# Side-chain swaps in a minibinder against a PepSY domain-containing protein

The target was a PepSY domain-containing protein from Actinomycetota.

Target sequence: MDEDHIREHAEKHGKATVAGDLKTAGSDLTPEAVDQAPEVMKAMPRELTGSEVTRVEKDGDAYVAIIEYSGDGAETKVASKWEEREGRHRIVDLRVL

Starting binder sequence: MKEEMLRIVDELVKDYPDDIDVNRFALALAGLAEAGIDTLGEAEPVLKSSKILLRYTEEYVKKKGSSETLEKLIKVLKALIKATKERIEELKAQ

A model of the two together, with the target as the first chain:
């Protein structure tokens, strides 16, 4: 798992979220992250128009990708923590910044 | 079971394109469809999350009514919970 692969995957996750492709976006979430999604979604603009991965940084064996979502004239930053699970990168933690 | 779960995700989004609660159910189901239950560390979170999602779905149905797709969701979640409980018991017996 390296930073370039995490940045690319986080970019795809953000785009899927903005597009309403919940199957693709949801497939990135571990069950623990799924449980956090309602609070994160509550803090986000209701109608998303864009996303950008503004930062990726290493956190031990994991990476944290900061995804900035925009919509409704507002922006919200979400910290997504990515770990390798079952041969793929998955989000194990979400937090609104 | 994964293939059925992913078909239900597609149906939820199709049938409820503007319902934030149902979109959250679809997102949660997609995550559960990709989860494994081969170890206790995998299975216990799946059991917890699937029970939570079932509760939210049943509450939604009580307040806003059911549909064929929501009944499919309830049925598949009950099946997932049963299979996951059985797997946990197997893993504990090893």
């Amino acid at each position: 798992m390296d930073e370039d692969h995490i940045r690319e995957h986080a970019e795809k996750h953000g785009k899927a979220t903005v597009a309403g492709d919940l199957k693709t976006a949801g497939s990135d979430l571990t069950p623990e992250a799924v449980d956090q999604a309602p609070e994160v979604m509550k803090a986000m603009p209701r109608e998303l128009t864009g996303s950008e991965v503004t930062r990726v940084e290493k956190d031990g064996d994991a990476y944290v990708a900061i995804i900035e979502y925009s919509g409704d004239g507002a922006e919200t930053k979400v910290a997504s923590k990515w770990e390798e699970r079952e041969g793929r990168h998955r989000i194990v933690d979400l937090r609104v910044l | 079971m994964k293939e059925e779960m992913l078909r239900i995700v597609d149906e939820l989004v199709k049938d409820y394109p503007d319902d934030i609660d149902v979109n959250r159910f679809a997102l949660a189901l997609a995550g559960l469809a990709e989860a494994g239950i081969d170890t206790l560390g995998e299975a216990e979170p799946v059991l917890k999350s699937s029970k939570i999602l079932l509760r939210y779905t049943e509450e939604y149905v009580k307040k806003k009514g059911s549909s064929e797709t929501l009944e499919k969701l309830i049925k598949v979640l009950k099946a997932l919970i049963k299979a996951t409980k059985e797997r946990i018991e197997e893993l504990k017996a090893q």

All structures and outcomes described here were computed, and none was confirmed by experiment.

## 1. N23Q

The first swap, N23Q, lengthened an amide side chain in the binder's second helix, where N23 rested against the target's L22. Computationally, the binder carrying N23Q bound more favorably than the starting design, and it became the best design so far. Q23 touched the same leucine. Its extra methylene may have covered that nonpolar side chain better while leaving the amide free to face water.

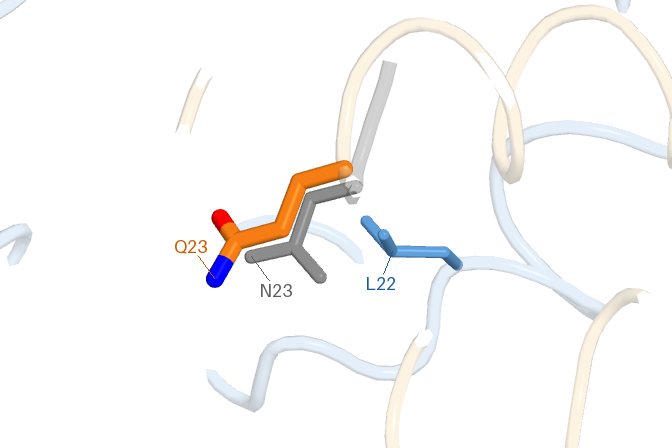
The N23Q swap beside target L22, with the old side chain in gray, the new one in orange and the target in blue. Here and below, any dashes link polar atoms that lie close in one sampled model; only those that persist from model to model count as bonds in the text.

## 2. D18N/E34H

This design replaced two acidic binder residues. D18, in a loop, grazed the target's R46. E34, in the second helix, lay against target S27, formed a salt bridge with R88 and hydrogen-bonded to R90 through its backbone.

D18N/E34H was predicted to make the binder tighter than the best design so far, and both swaps were carried forward. N18 had no lasting contact with the target, while H34 kept the S27 and R90 contacts but lost the salt bridge. These changes did not explain the gain, which could not be assigned to either swap.

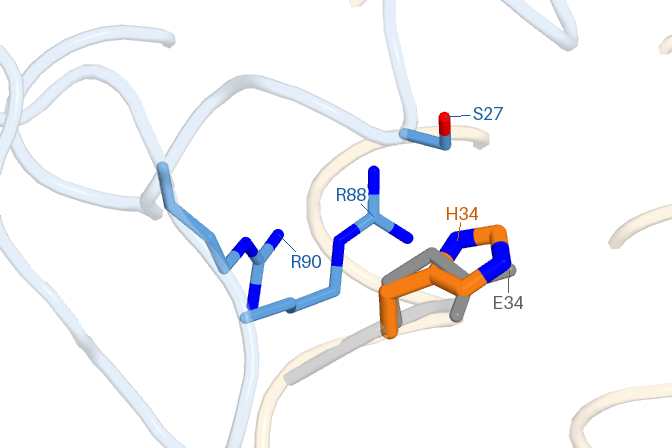
The E34H swap with target S27, R88 and R90.

## 3. I20V

I20V removed a methyl group from a residue in the binder's second helix that only brushed target M41. The swap was best regarded as neutral for predicted binding and was not kept. V20 made no steady contact with the target, suggesting that the light touch on M41 had contributed little.

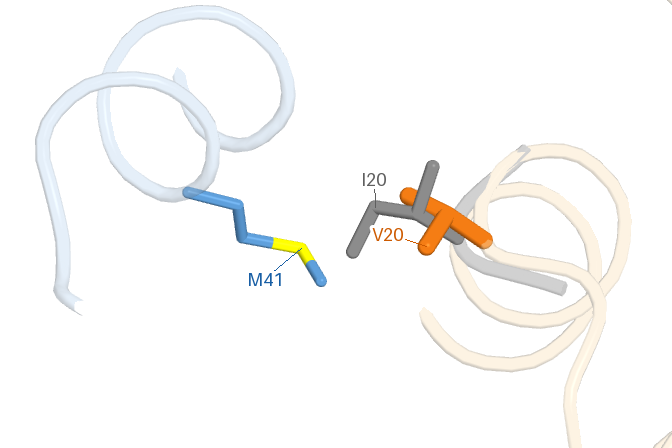
The I20V swap near target M41.

## 4. D10Y

In the binder's first helix, D10 packed against target K23 and formed a salt bridge with it. D10Y put a large, uncharged aromatic side chain in its place. In this model, the swap appeared to leave the binder far worse at binding the target, and it was discarded. The complex could not be predicted with confidence, so there were no new contacts to interpret. The lost charge and the bulk of the ring were both possible causes.

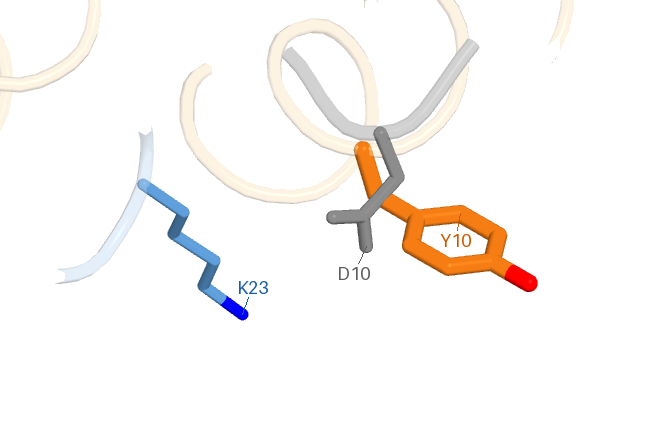
The D10Y swap beside target K23.

## 5. G31L

G31L added a branched side chain to the binder's second helix. The backbone of G31 hydrogen-bonded both to the backbone of target G26 and to target R90. As a result of G31L, predicted affinity fell sharply, and the glycine was retained. No reliable binding arrangement emerged. A hydrogen bond between two backbones requires a very close approach, which probably left no room for leucine.

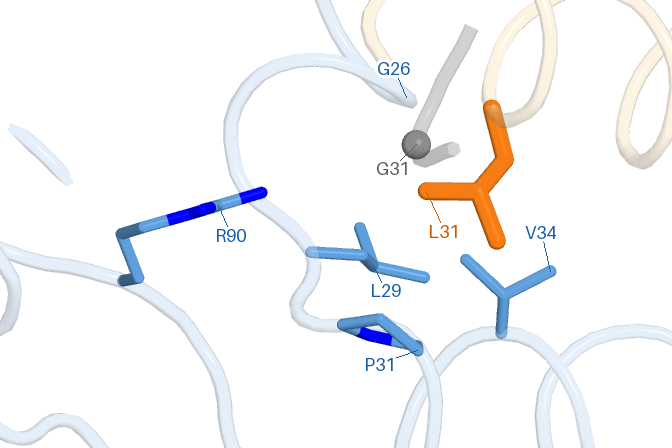
The G31L swap among target G26, L29, P31, V34 and R90.

## 6. A30V

The neighboring binder residue, A30, sat against K23 and G26 of a target helix, and A30V enlarged it by two methyl groups. Computationally, this binder bound less favorably than the best design so far and was set aside.

V30 still touched K23 and G26, but binder D10 no longer packed against K23, binder Q23 lost target L22, and the backbone hydrogen bond between binder G31 and target G26 disappeared. The branched side chain probably wedged the helices slightly apart.

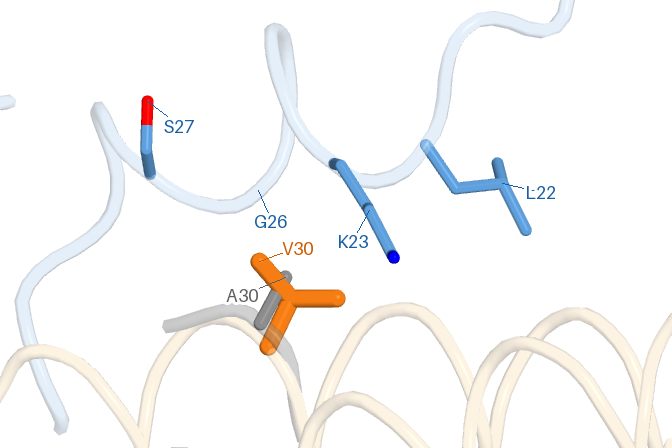
The A30V swap with target L22, K23, G26 and S27.

## 7. D10K/S49F

This design reversed the charge of binder D10, the salt-bridge partner of target K23, and replaced S49 in the third helix with phenylalanine. S49 lay against target P31 and hydrogen-bonded to both that residue's backbone and target D35.

D10K/S49F was predicted to make the binder far looser than the best design so far, and neither swap was kept. The model found no convincing placement on the target. K10 may have repelled K23, and F49 would have put a bulky ring where a hydroxyl had made hydrogen bonds, but their effects could not be separated.

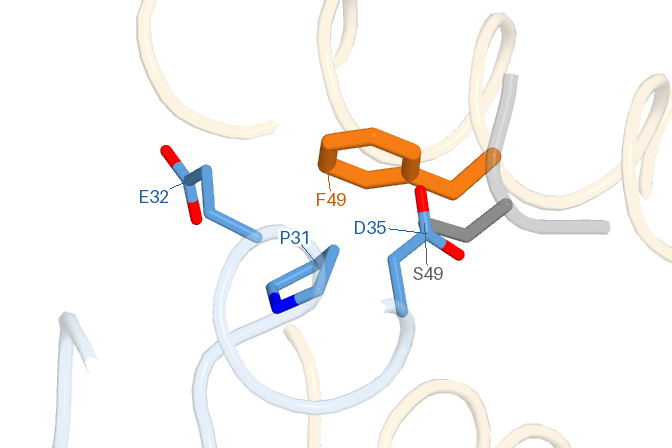
The S49F swap near target P31, E32 and D35.

## 8. R24Y

R24, in the binder's second helix, leaned on target P38 and M41 without forming a salt bridge. R24Y exchanged it for tyrosine. The swap amounted to a large upgrade in predicted binding, and this became the best design so far.

Y24 kept P38 and M41 and also reached target A37. Elsewhere, binder A26 and L27 both gained contact with target L22. An aromatic ring probably suited the nonpolar patch of alanine, proline and methionine better than a flexible, charged side chain, and it may have helped the whole helix settle against the target.

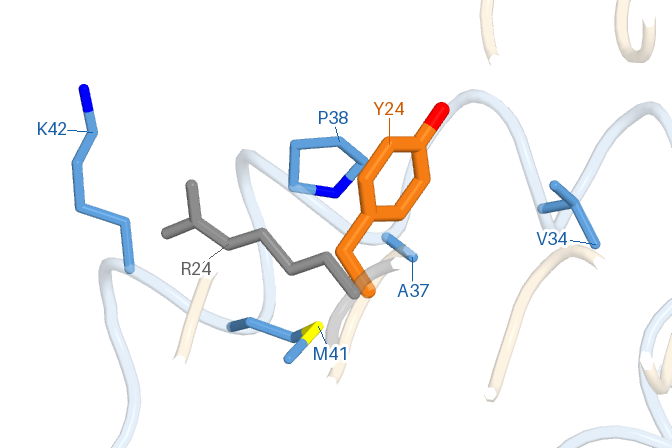
The R24Y swap with target V34, A37, P38, M41 and K42.

## 9. I20V

I20V was tested again, now in the binder containing Y24, where I20 packed against R46 in a target loop. In this model, the swap appeared to leave the binder no better or worse at binding, so isoleucine stayed. V20 lost the R46 packing and only skimmed target M41. With similar outcomes in two backgrounds, the extra methyl of isoleucine seemed to matter little.

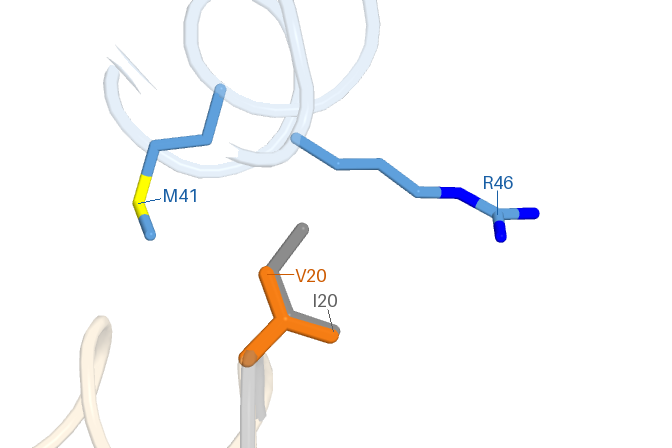
The I20V swap near target M41 and R46.

## 10. P45M

P45M replaced a rigid proline in the binder's third helix, which rested on target P31 and E32, with a flexible methionine. Predicted affinity held, and the swap was not adopted. M45 touched the same residues, so its greater length apparently found no further surface to use.

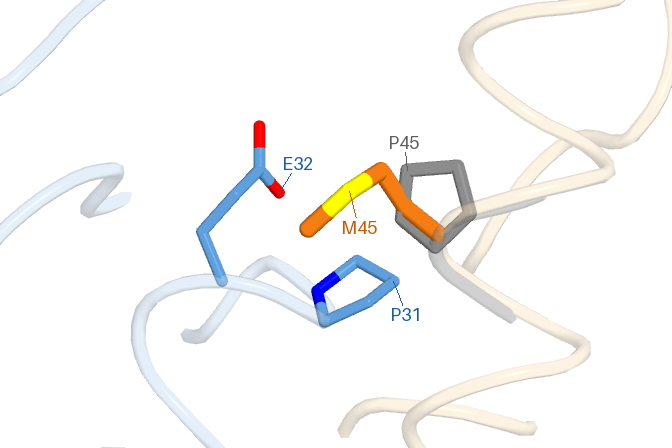
The P45M swap against target P31 and E32.

## 11. H34E/P45M

This design restored the binder's original glutamate at position 34 and repeated P45M. H34 had touched target S27 and made a backbone hydrogen bond to R90, while P45 had touched target P31 and E32. Computationally, the binder carrying H34E/P45M bound comparably to the best design so far, which remained unchanged.

Both positions kept their contacts, and E34 regained the salt bridge to target R88. Because P45M alone had been neutral, that bridge appeared to add little. This hinted that D18N had mattered in design 2, although it was never tested alone and the background had since changed.

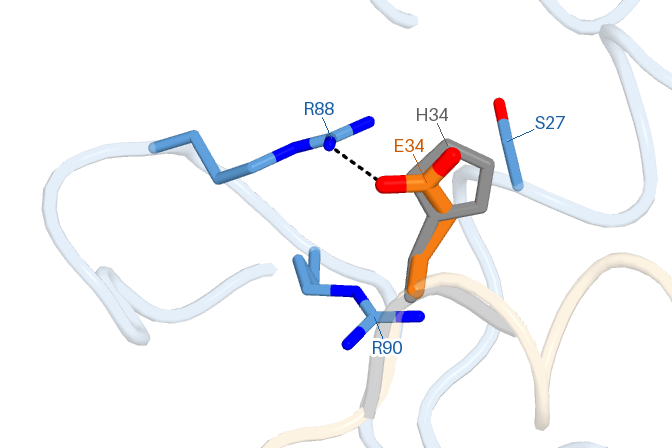
The H34E swap with target S27, R88 and R90.

## 12. L6K

L6K introduced a positive charge into the binder's first helix, where L6 lay against target K23. The swap was expected to make the binder neither tighter nor looser, and it was not carried forward. K6 made only glancing contact with K23. The leucine's packing was apparently dispensable, and the flexible lysine may have kept its charge away from the target's.

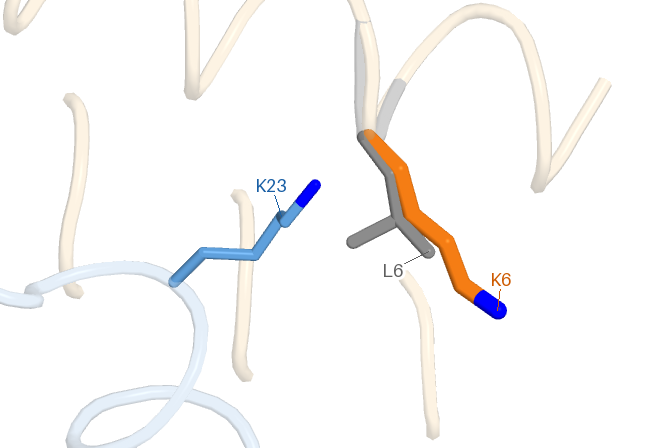
The L6K swap beside target K23.

## 13. L6Y/V46L

Two binder side chains were enlarged together: L6, which packed against target K23, and V46 in the third helix, which just reached target P31. L6Y/V46L could be considered neutral for predicted binding, and neither swap was retained.

Y6 stayed on K23, L46 settled against P31, and binder L32 gained contact with target V34. However, binder D10 lost its packing against K23 and binder P45 lost P31. Contact seemed to have been redistributed with no net benefit.

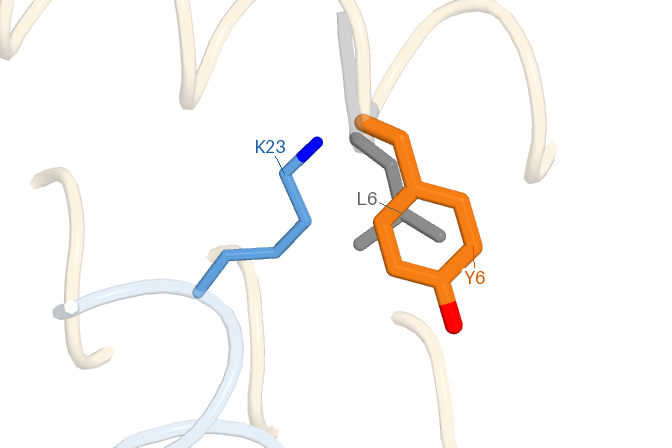
The L6Y swap beside target K23.

## 14. Q23R

Q23R placed a longer, charged side chain at the binder position where glutamine touched target L22. In this model, it appeared to leave binding no better or worse, and Q23 was kept. R23 also lay against L22. Glutamine and arginine both have longer aliphatic stems than the original asparagine, so reach may have mattered more here than the polar tip.

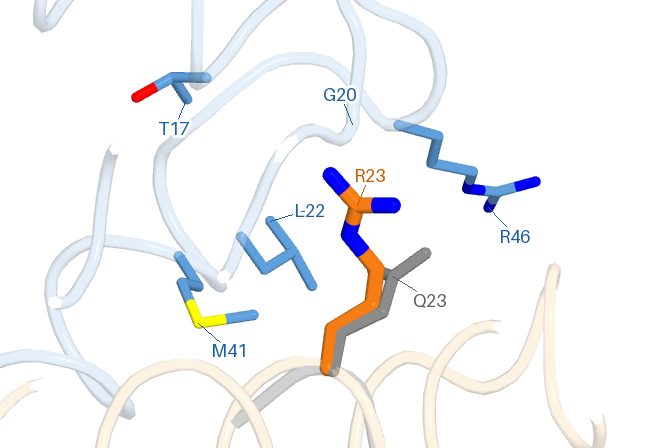
The Q23R swap with target T17, G20, L22, M41 and R46.

## 15. K48R

K48, in the binder's third helix, made marginal contact with target D35, and K48R changed the shape of its positive group. Predicted affinity stayed about level, and the swap was not taken up. R48 did form a salt bridge with D35, but if the pair was exposed to water, it may have gained little over leaving each charge solvated.

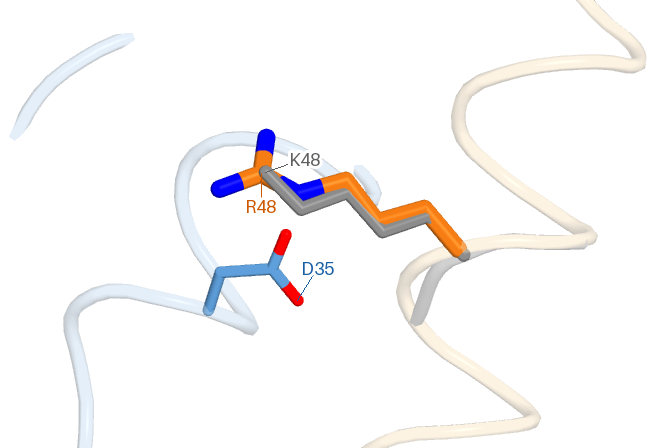
The K48R swap near target D35.

## 16. A28M

A28M lengthened a small residue in the binder's second helix that lightly touched target V34. Computationally, the binder carrying A28M bound far less favorably than the best design so far and was dropped.

M28 packed against V34, and binder Y24 gained target K42. Further along the interface, however, binder A26 lost target L22, L27 lost G26, and A30 lost K23. The methionine probably levered the binder's helix away from this stretch of the target, at a cost well beyond the local gain.

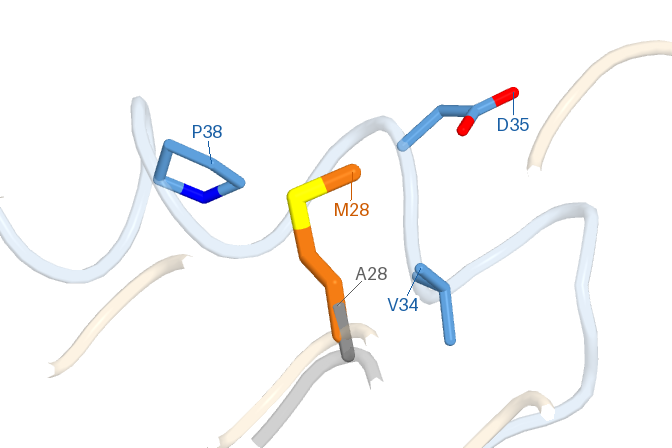
The A28M swap with target V34, D35 and P38.

## 17. D10M

D10M replaced the binder aspartate that packed against target K23 and paired with its charge. The swap was predicted to make the binder neither tighter nor looser, and D10 was retained. M10 kept the packing without the salt bridge, so the negative charge was not essential in this background. The result for D10Y may therefore have reflected its bulky, rigid ring, although that swap was tested before Y24 was present.

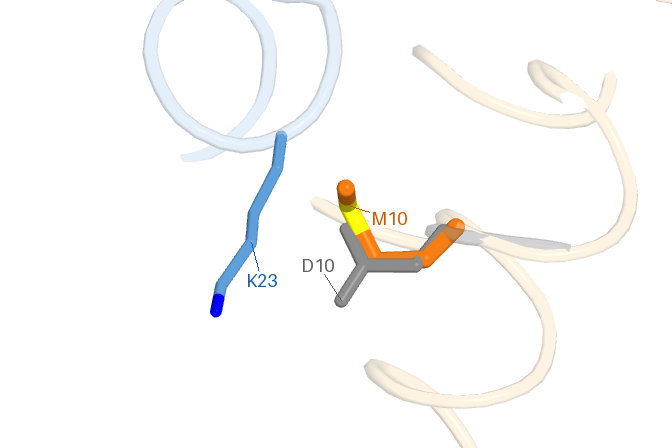
The D10M swap beside target K23.

## The final design and what the target favors

The best design overall was design 8, carrying D18N/N23Q/R24Y/E34H. It was predicted to bind far better than the starting design, and its interface was modelled with confidence.

Final binder sequence: MKEEMLRIVDELVKDYPNDIDVQYFALALAGLAHAGIDTLGEAEPVLKSSKILLRYTEEYVKKKGSSETLEKLIKVLKALIKATKERIEELKAQ

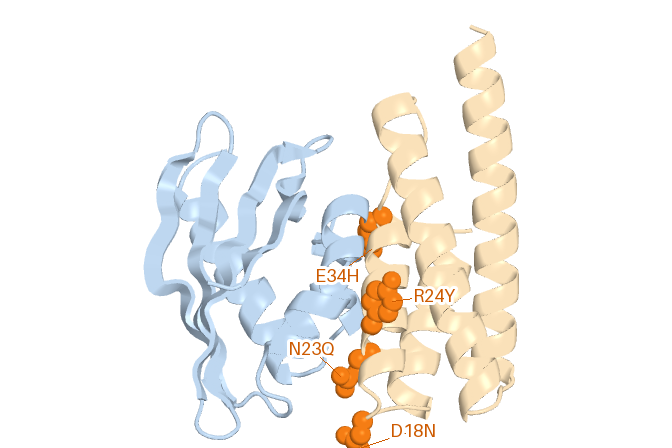
The final complex, with the target in pale blue, the binder in pale orange and the side chains that differ from the start as orange spheres.

The predictions favored a binder whose second helix lay close against the target, with L27 spanning target L22, A25, G26 and L29. They favored tyrosine over arginine at binder position 24, on the nonpolar patch of target A37, P38 and M41. At position 23, a polar side chain with a longer stem, glutamine or arginine, suited target L22.

Binder positions 6, 20 and 45 tolerated the swaps tried, and position 10 accepted aspartate or methionine against target K23. Salt bridges to target R88 and D35 brought no clear predicted benefit.

Above all, the predictions favored small residues where the chains came closest: alanine at binder positions 28 and 30 and glycine at 31, facing target V34, K23 and G26. They argued against added bulk at these positions, against tyrosine at position 10, and against combining lysine at 10 with phenylalanine at 49.